Side-chain replacements in a nanobody modelled against Cmr5

The target is the CRISPR type III-B/RAMP module-associated protein Cmr5 from Bacteroidota, or possibly one domain of it: MVTEEEKEEISKKVSFDFEKLKGFISENEDFVKKDASAGIFSLGVLVHLVFSMQQANLGSTPFEKKLKGLHIASRDVERIYTEAVEKINQYSYQNTYKDLREFIADKLSTHKKEIEKMSNQEISFNFVCGLELGRKFKS

The starting binder is a nanobody, numbered sequentially along its chain: QVQLQESGGGLVQAGGSLRLSCAASGNISSIKGMGWYRQAPGKEREFVAGIGRRFTVYADSVKGRFTISRDNAKNTVYLQMNSLKPEDTAVYYCAALIVGDKNDYWGQGTQVTVSS

The predicted pose of the binder on its target:
């Protein structure tokens, strides 16, 4: 039986504050100044939230194990997004992250050609920074 | 074009410390961030730490033990590694983030070996 204190703890771990993310992007325009880079950084944040959601609900992070050590390229970006959304839907968190999902989808679709021209290092750095900084954007 | 040269690796006992350096040369004004990755034998290369103009970021496995810093006058990034563990054994690679450049820029790597 999940107590009210346990429910509140879970809610904090899987929470997200889109205004905090937008503030970070604004403060770091030289790093994420291209809308493509902001999209990829935000995808890293979304994946972090999937890890948090899995840890809170399963006690483990199987998506993290699948992605461990991944040095992603432009061709991986769309696949990672699709898989992250599938996990969110599987655990019924689709409304919780709606604004973030739509922001990422817009950036990835609108800037697809720019993303295809980005180096693996630029893609991976933006993604990993979003992943590792994701806890900063919780409510 | 950017060139990266790592140094500072070596053999150290568990609990010890090492300081890695990555000196950048060439078109260094285009570098928007730098990072450290590591690769243990038979494993994928993994992120360790990154530094941009206004932030630092660390993998969970090294938080509190490793510190990334930058000396802009020397165009050098450092990784101070404290409280080293055998699982930190790897080749450590420096990487440079250059916005709008399609090439990957890695150093040659420096071996860190932590004995128990």
């Amino acid at each position: 039986m999940v107590t009210e204190e346990e429910k509140e703890e879970i809610s904090k771990k899987v929470s997200f504050d889109f205004e905090k993310l937008k503030g970070f992007i604004s403060e770091n325009e030289d790093f994420v100044k291209k809308d493509a880079s902001a999209g990829i950084f935000s995808l890293g944040v979304l994946v972090h939230l999937v890890f948090s959601m899995q840890q809170a609900n399963l006690g483990s992070t199987p998506f993290e194990k699948k992605l461990k050590g991944l040095h992603i390229a432009s061709r991986d970006v769309e696949r990672i997004y699709t898989e992250a959304v599938e996990k969110i839907n599987q655990y019924s968190y689709q409304n919780t992250y709606k604004d973030l999902r739509e922001f990422i989808a817009d950036k990835l679709s609108t800037h697809k050609k720019e993303i295809e021209k980005m180096s693996n290092q630029e893609i991976s750095f933006n993604f990993v920074c979003g992943l590792e900084l994701g806890r900063k954007f919780k409510s | 074009q950017v060139q990266l040269q790592e140094s500072g690796g070596g053999l150290v006992q568990a609990g010890g410390s090492l300081r890695l350096s990555c000196a950048a040369s060439g078109n260094i004004s285009s570098i928007k961030g730098m990072g450290w990755y590591r690769q243990a034998p038979g494993k994928e290369r993994e992120f360790v730490a990154g530094i941009g103009r206004r932030f630092t970021v660390y993998a969970d496995s090294v938080k509190g033990r490793f510190t990334i810093s930058r000396d802009n006058a020397k165009n050098t990034v450092y990784l101070q590694m404290n409280s080293l563990k055998p699982e930190d054994t790897a080749v450590y690679y420096c990487a440079a983030l250059i916005v709008g450049d399609k090439n990957d820029y890695w150093g040659q790597g420096t071996q860190v070996t932590v004995s128990s």

All structures and effects on binding described here are computed, and none has been measured.

Round 1 introduces Asp104Gly in CDR3, and predicted binding is about the same. The aspartate rests against target Gln121 and hydrogen-bonds to the backbone of Asn120 and Gln121, whereas glycine only grazes Ser119 and Gln121. These side-chain interactions apparently add little net stability, perhaps because water competes for the same polar groups. The starting design remains the parent sequence.

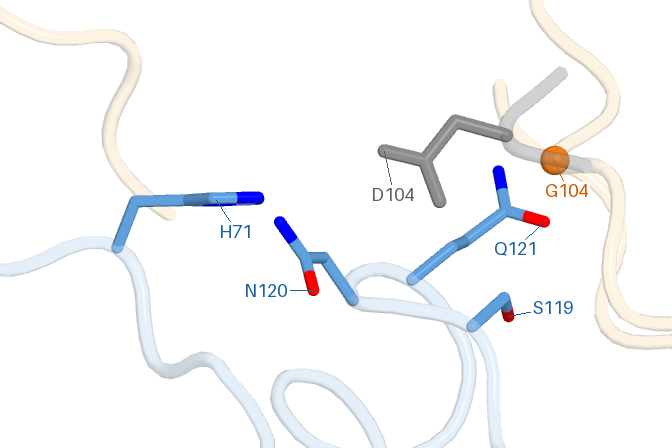
Asp104Gly near target His71, Ser119, Asn120 and Gln121, with the old side chain in gray, the new one in orange and target residues in blue. Dashes in these pictures mark polar contacts in a single prediction; the description keeps to bonds found in a majority of the models.

Round 2 tests Gly50Val in CDR2, which is predicted to bind about as well as the parent sequence. Glycine scarcely reaches target Phe125, while valine packs against it. There seems to be room for a small nonpolar group here, but filling it brings no evident benefit, and Gly50 stays.

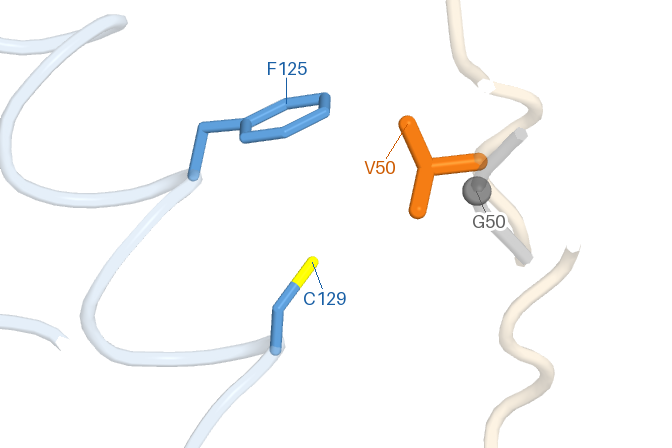
Gly50Val beside target Phe125 and Cys129.

In round 3, Gly33Ala + Phe55Tyr + Val99Ser + Asn103Gly gives weaker predicted binding. Ala33 in CDR1 gains contact with target Phe125. In CDR2, Tyr55 keeps target Phe24 and Phe31 but exchanges Cys129 for Phe125. In CDR3, Ser99 loses the valine's packing on target Lys34, and Gly103 is as marginal to the interface as the asparagine. Binder Leu97 also loses target Phe31, although Asp101 and Lys102 form new hydrogen bonds to the target backbone. Disturbed nonpolar packing may outweigh these polar gains, but no single replacement can be blamed. None is kept.

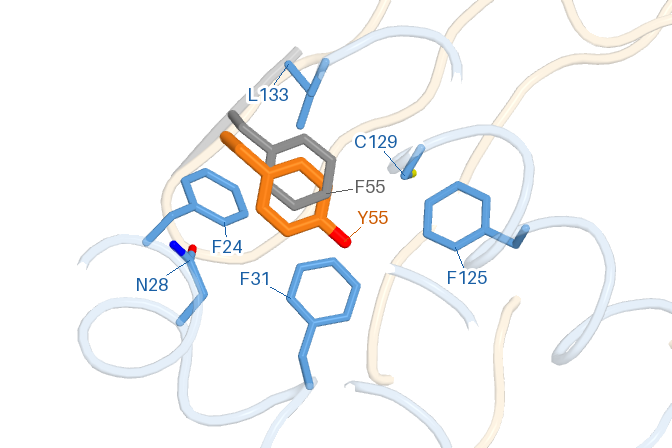
Phe55Tyr among target Phe24, Asn28, Phe31, Phe125, Cys129 and Leu133.

Round 4 combines Gly33Asp + Arg53Gln + Gly100Ile + Tyr105Met and is predicted to destabilize the complex. Asp33 sets a carboxylate against the nonpolar ring of target Phe125, and Gln53 in CDR2 gives up the arginine's salt bridge to target Asp30. Ile100 in CDR3 loses the glycine's backbone hydrogen bond to target Glu122. Met105 preserves the bond to target Gln121, which uses the binder's main chain. Binder Phe47 gains target Phe125, but Leu97 and Val99 part from target Phe31 and Lys34, respectively. Any of these losses could contribute, and the set is discarded.

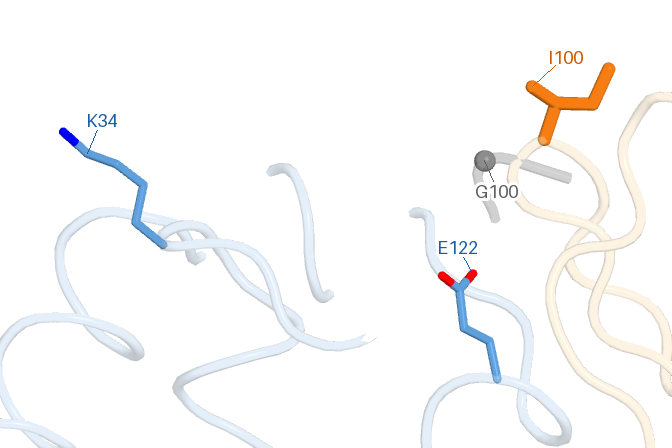
Gly100Ile with target Lys34 and Glu122.

With Asp101Thr in CDR3, round 5 leaves predicted binding essentially unchanged. Both residues hydrogen-bond to target Ser119 through their backbone, with threonine pairing main chain to main chain, which may explain why the side chain matters little. Neighbouring Lys102 adds bonds to the backbone of target Glu116 and Met118 without a discernible advantage. Asp101 is retained.

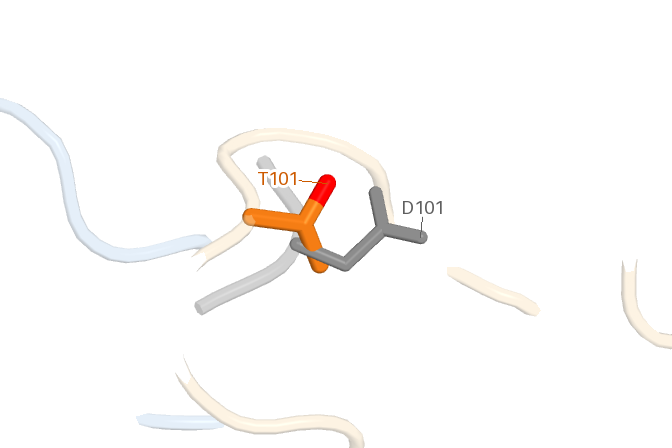
Asp101Thr, with no target residue close enough to be drawn.

Round 6 makes the CDR2 replacement Val57Ile, and the variant is predicted to bind worse. Valine packs against target Glu132 and Leu133, on the helix that also carries Phe125. Isoleucine keeps Leu133 but contacts Cys129 in place of Glu132. The cost of just one added methylene suggests a closely fitted site, and valine stays.

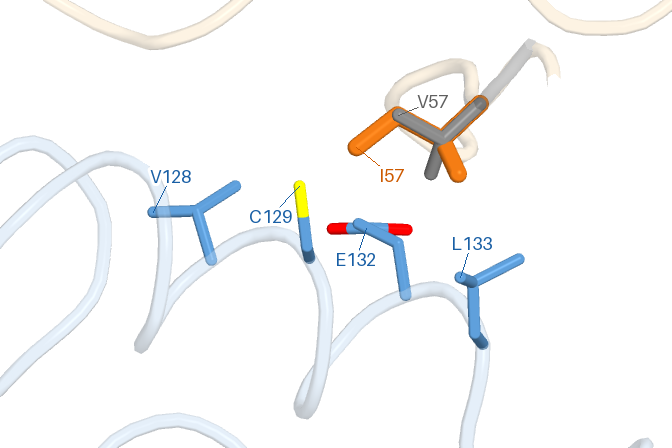
Val57Ile against target Val128, Cys129, Glu132 and Leu133.

For Val57Trp + Val99Tyr + Gly100Arg + Lys102Trp in round 7, predicted binding is far weaker. The variant has no reliable modelled placement, so its contacts cannot be described. In the parent sequence, these positions meet target Glu132 and Leu133, Lys34, Glu122 and Lys117, respectively. Every replacement adds bulk, and tryptophan may overfill a site where even isoleucine is unfavorable, although its share is not isolated. The parent sequence stands.

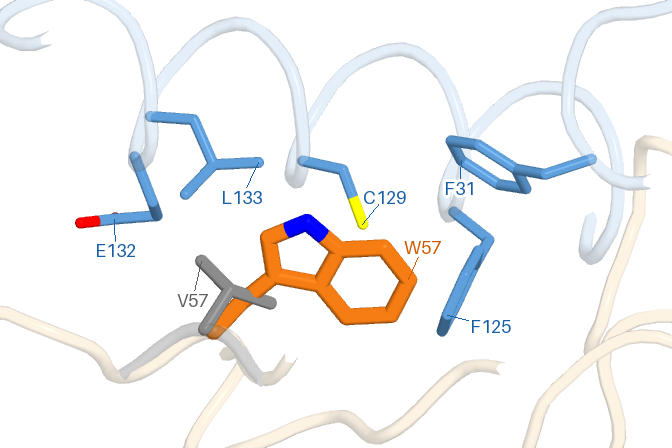
Val57Trp, laid onto the earlier design's pose, with target Phe31, Phe125, Cys129, Glu132 and Leu133.

Round 8 applies Tyr58Asn + Gly100Arg + Asp104Tyr + Tyr105Leu, which is predicted to destabilize the complex greatly. Again the binder's position is too uncertain to assign contacts. Tyr58 in CDR2 only brushes target Glu132 in the parent sequence, but the other positions hydrogen-bond along target Asn120 to Glu122. Arg100, shared with round 7, could be repelled by nearby target Lys33 and Lys34, but it is never tested alone. Nothing is carried forward.

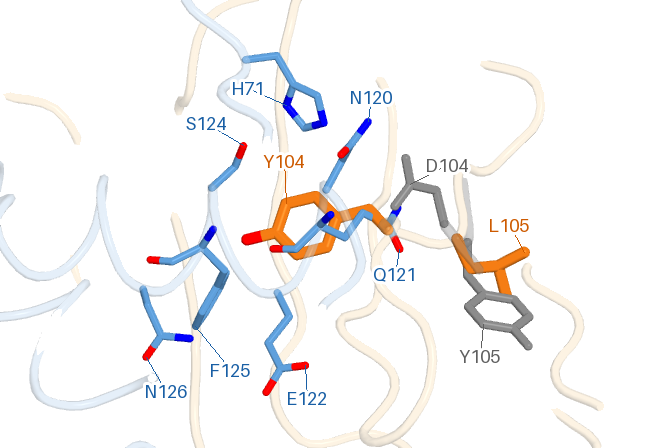
Asp104Tyr + Tyr105Leu, laid onto the earlier design's pose, with target His71, Asn120, Gln121, Glu122, Ser124, Phe125 and Asn126.

In round 9, Asn103Ala in CDR3 has no clear effect on predicted binding. Asparagine lies at the fringe of target Ser119 and Gln121, and alanine just reaches Ser119, consistent with a position that contributes little. Binder Phe47 picks up target Phe125 without apparent benefit. The replacement is not adopted.

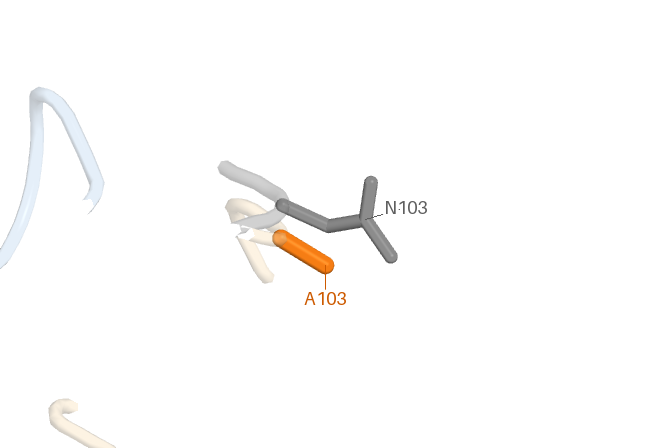
Asn103Ala, with no target residue near enough to be shown.

Round 10 joins Lys32Asn + Val57Ile + Ala96Gly + Asp104Gly, and the variant is predicted to bind much worse. No dependable arrangement of the complex emerges. In the parent sequence, Lys32 in CDR1 and Ala96 in CDR3 make only faint contact with target Asp30 and Gln121, respectively. Individually, Val57Ile is unfavorable and Asp104Gly neutral, so the larger loss probably involves the other replacements or their combination. The added glycines might, for example, loosen CDR3. The set is dropped.

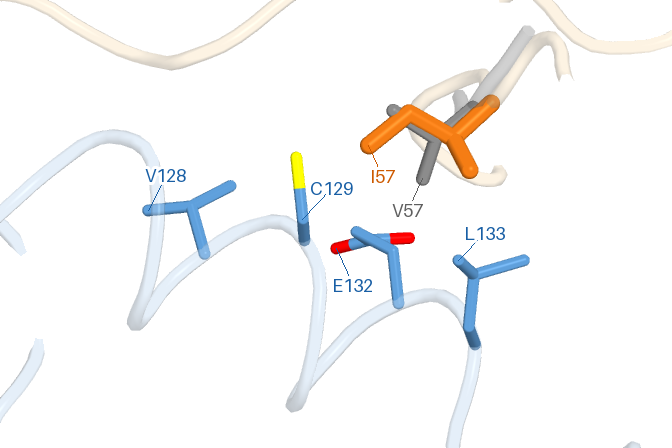
Val57Ile with target Val128, Cys129, Glu132 and Leu133.

Round 11 introduces Ala96Asp at the base of CDR3, and predicted binding is weaker. Either residue makes only glancing contact with target Gln121, and the differences appear elsewhere. Binder Phe55 loses target Cys129, Val99 loses target Lys34, and Gly100 loses its backbone bond to target Glu122. A larger, charged side chain here may shift the loop and the binder's seating. Ala96 is retained.

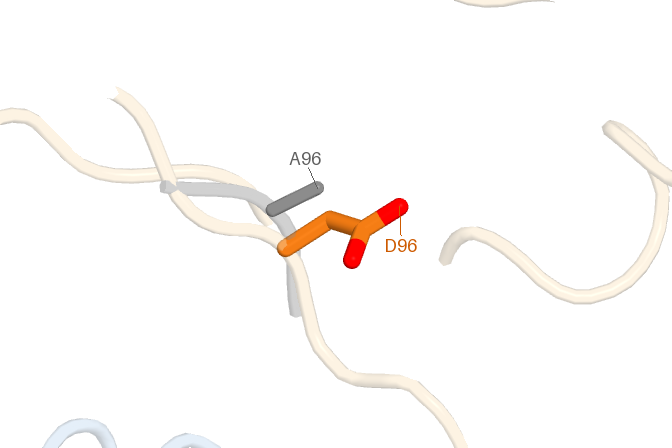
Ala96Asp, with no target residue within drawing range.

Round 12 tests Leu97His in CDR3, which is predicted to stabilize the complex. Histidine packs against the same target residues as leucine: Phe31, Glu122 and Phe125. A polar ring could suit this mix of aromatic and acidic neighbours, but the contacts do not establish the cause. Binder Lys102 gains a bond to the backbone of target Glu116, though that also appears in round 5 without benefit. The His97 variant becomes the parent sequence.

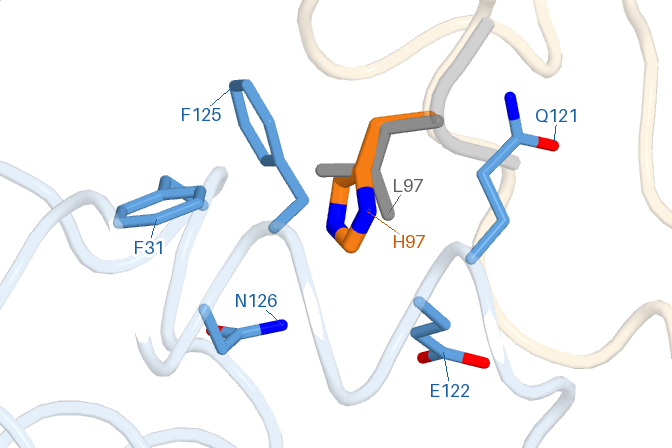
Leu97His among target Phe31, Gln121, Glu122, Phe125 and Asn126.

In round 13, Gly100Asp is level with the new parent sequence by the score. Glycine now only skims target Lys34 and Glu122. Aspartate forms a salt bridge with target Lys33 and a backbone hydrogen bond to Glu122, but also approaches the like charge of Glu114. Attraction and repulsion may roughly cancel, and Gly100 stays.

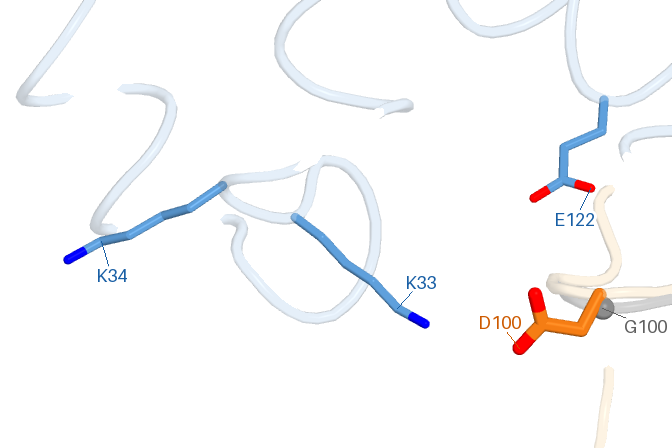
Gly100Asp near target Lys33, Lys34 and Glu122.

With His97Ile in round 14, predicted binding is stronger. Isoleucine keeps target Glu122 and Phe125 and exchanges Phe31 for Gln121, concentrating its packing on one helix. Because leucine is similarly nonpolar yet fares worse than histidine, hydrophobicity alone cannot account for the order. The β-branched shape may fit this surface better or steady the loop. Ile97 enters the parent sequence.

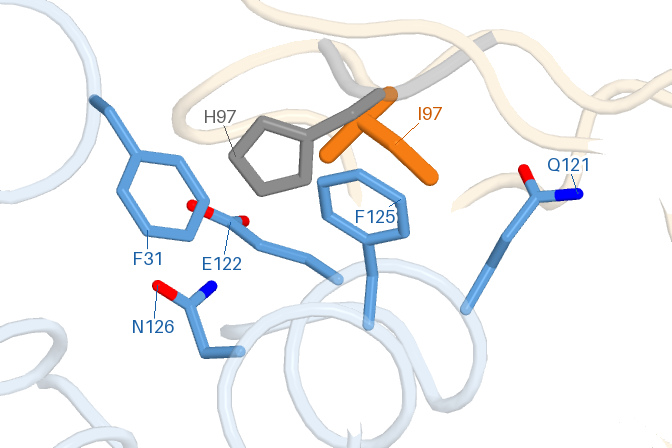
His97Ile among target Phe31, Gln121, Glu122, Phe125 and Asn126.

Round 15 combines Lys32Arg + Val99Ser + Gly100Asp + Asp101Ser and is predicted to bind better. Where lysine hardly reaches target Asp30, Arg32 hydrogen-bonds to its backbone, despite the like charge of target Lys33 nearby. Ser99 gives up packing on target Lys34, and Asp100 forms a salt bridge with that lysine in place of the glycine's backbone bond to Glu122. Ser101 turns a faint contact with target Ser119 into a hydrogen bond between main chains. Gly100Asp alone is neutral in round 13, and Val99Ser belongs to an unfavorable set in round 3, so the gain may depend on context and cannot be assigned to one replacement. All four are carried forward.

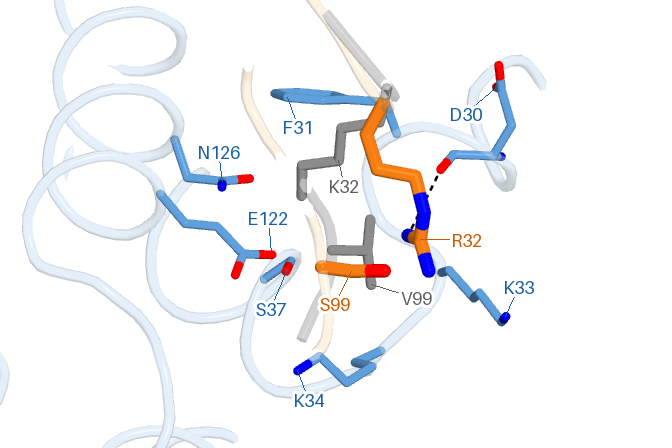
Lys32Arg + Val99Ser with target Asp30, Phe31, Lys33, Lys34, Ser37, Glu122 and Asn126.

Round 16 introduces Phe55Met in CDR2, and predicted binding is much weaker. Methionine keeps the phenylalanine's partners, target Phe24 and Phe31, and also reaches Cys129 and Leu133. The framework contacts rearrange, however: binder Phe47 loses target Phe125 and Glu132, and Glu44 loses target Gly69. New interactions, including binder Tyr37 with target His71 and a salt bridge from binder Lys63 to target Glu132, do not compensate. A flexible chain probably anchors the binder less well than a rigid ring among these aromatic residues. Phe55 is retained.

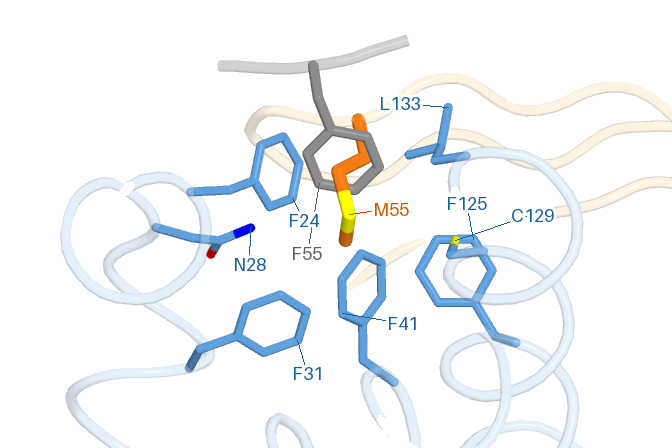
Phe55Met among target Phe24, Asn28, Phe31, Phe41, Phe125, Cys129 and Leu133.

In round 17, Met34Val in CDR1 is predicted to bind about equally well. Neither side chain makes more than slight contact with target Phe125. Packing on target Gln121 passes from binder Trp106 to Ala95, apparently an even exchange, and the parent sequence is unchanged.

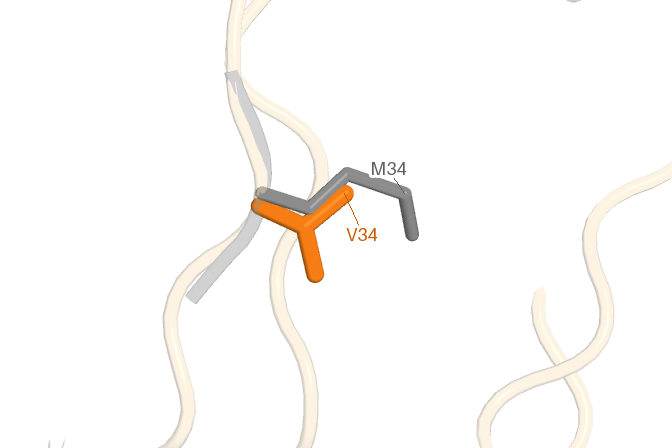
Met34Val, with no target residue close enough to appear.

The best design overall is that of round 15, which carries Lys32Arg + Leu97Ile + Val99Ser + Gly100Asp + Asp101Ser. It is far superior to the starting design by the score, and its interface is modelled with confidence.

Its sequence is: QVQLQESGGGLVQAGGSLRLSCAASGNISSIRGMGWYRQAPGKEREFVAGIGRRFTVYADSVKGRFTISRDNAKNTVYLQMNSLKPEDTAVYYCAAIISDSKNDYWGQGTQVTVSS

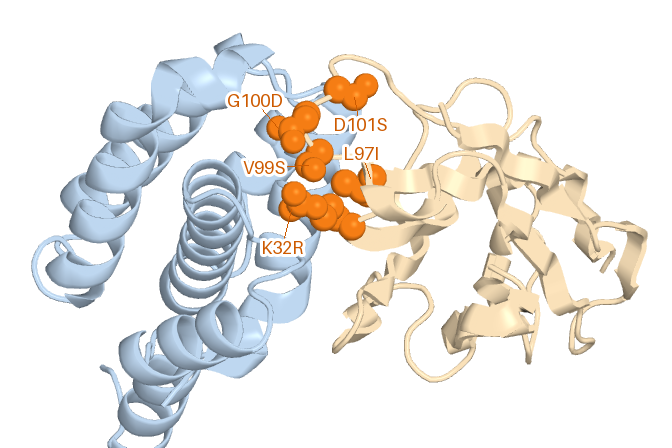
The whole final complex, with the target in pale blue, the binder in pale orange and the side chains that differ from the start as orange spheres.

The predictions favor a binder that fits closely against the target's aromatic patch and the helix running from Gln121 to Arg135. On the binder, they favor phenylalanine at 55 against target Phe24 and Phe31, compact valine at 57 against Cys129, Glu132 and Leu133, and isoleucine at 97 against Gln121, Glu122 and Phe125. Framework Phe47 also covers this helix, although it is never varied.

Around this core, the best model pairs binder Arg53 with target Asp30, binder Asp60 with target Arg135, and binder Asp100 with target Lys34, the last introduced together with Arg32, Ser99 and Ser101. CDR3 adds hydrogen bonds along target Glu116 to Gln121, while binder positions 34, 50, 101, 103 and 104 tolerate the single replacements tried. The predictions disfavor methionine at 55, a larger side chain at 57, aspartate at 96, and the sets that put several bulky residues into CDR3. An added contact or hydrogen bond is not by itself a sign of stronger predicted binding.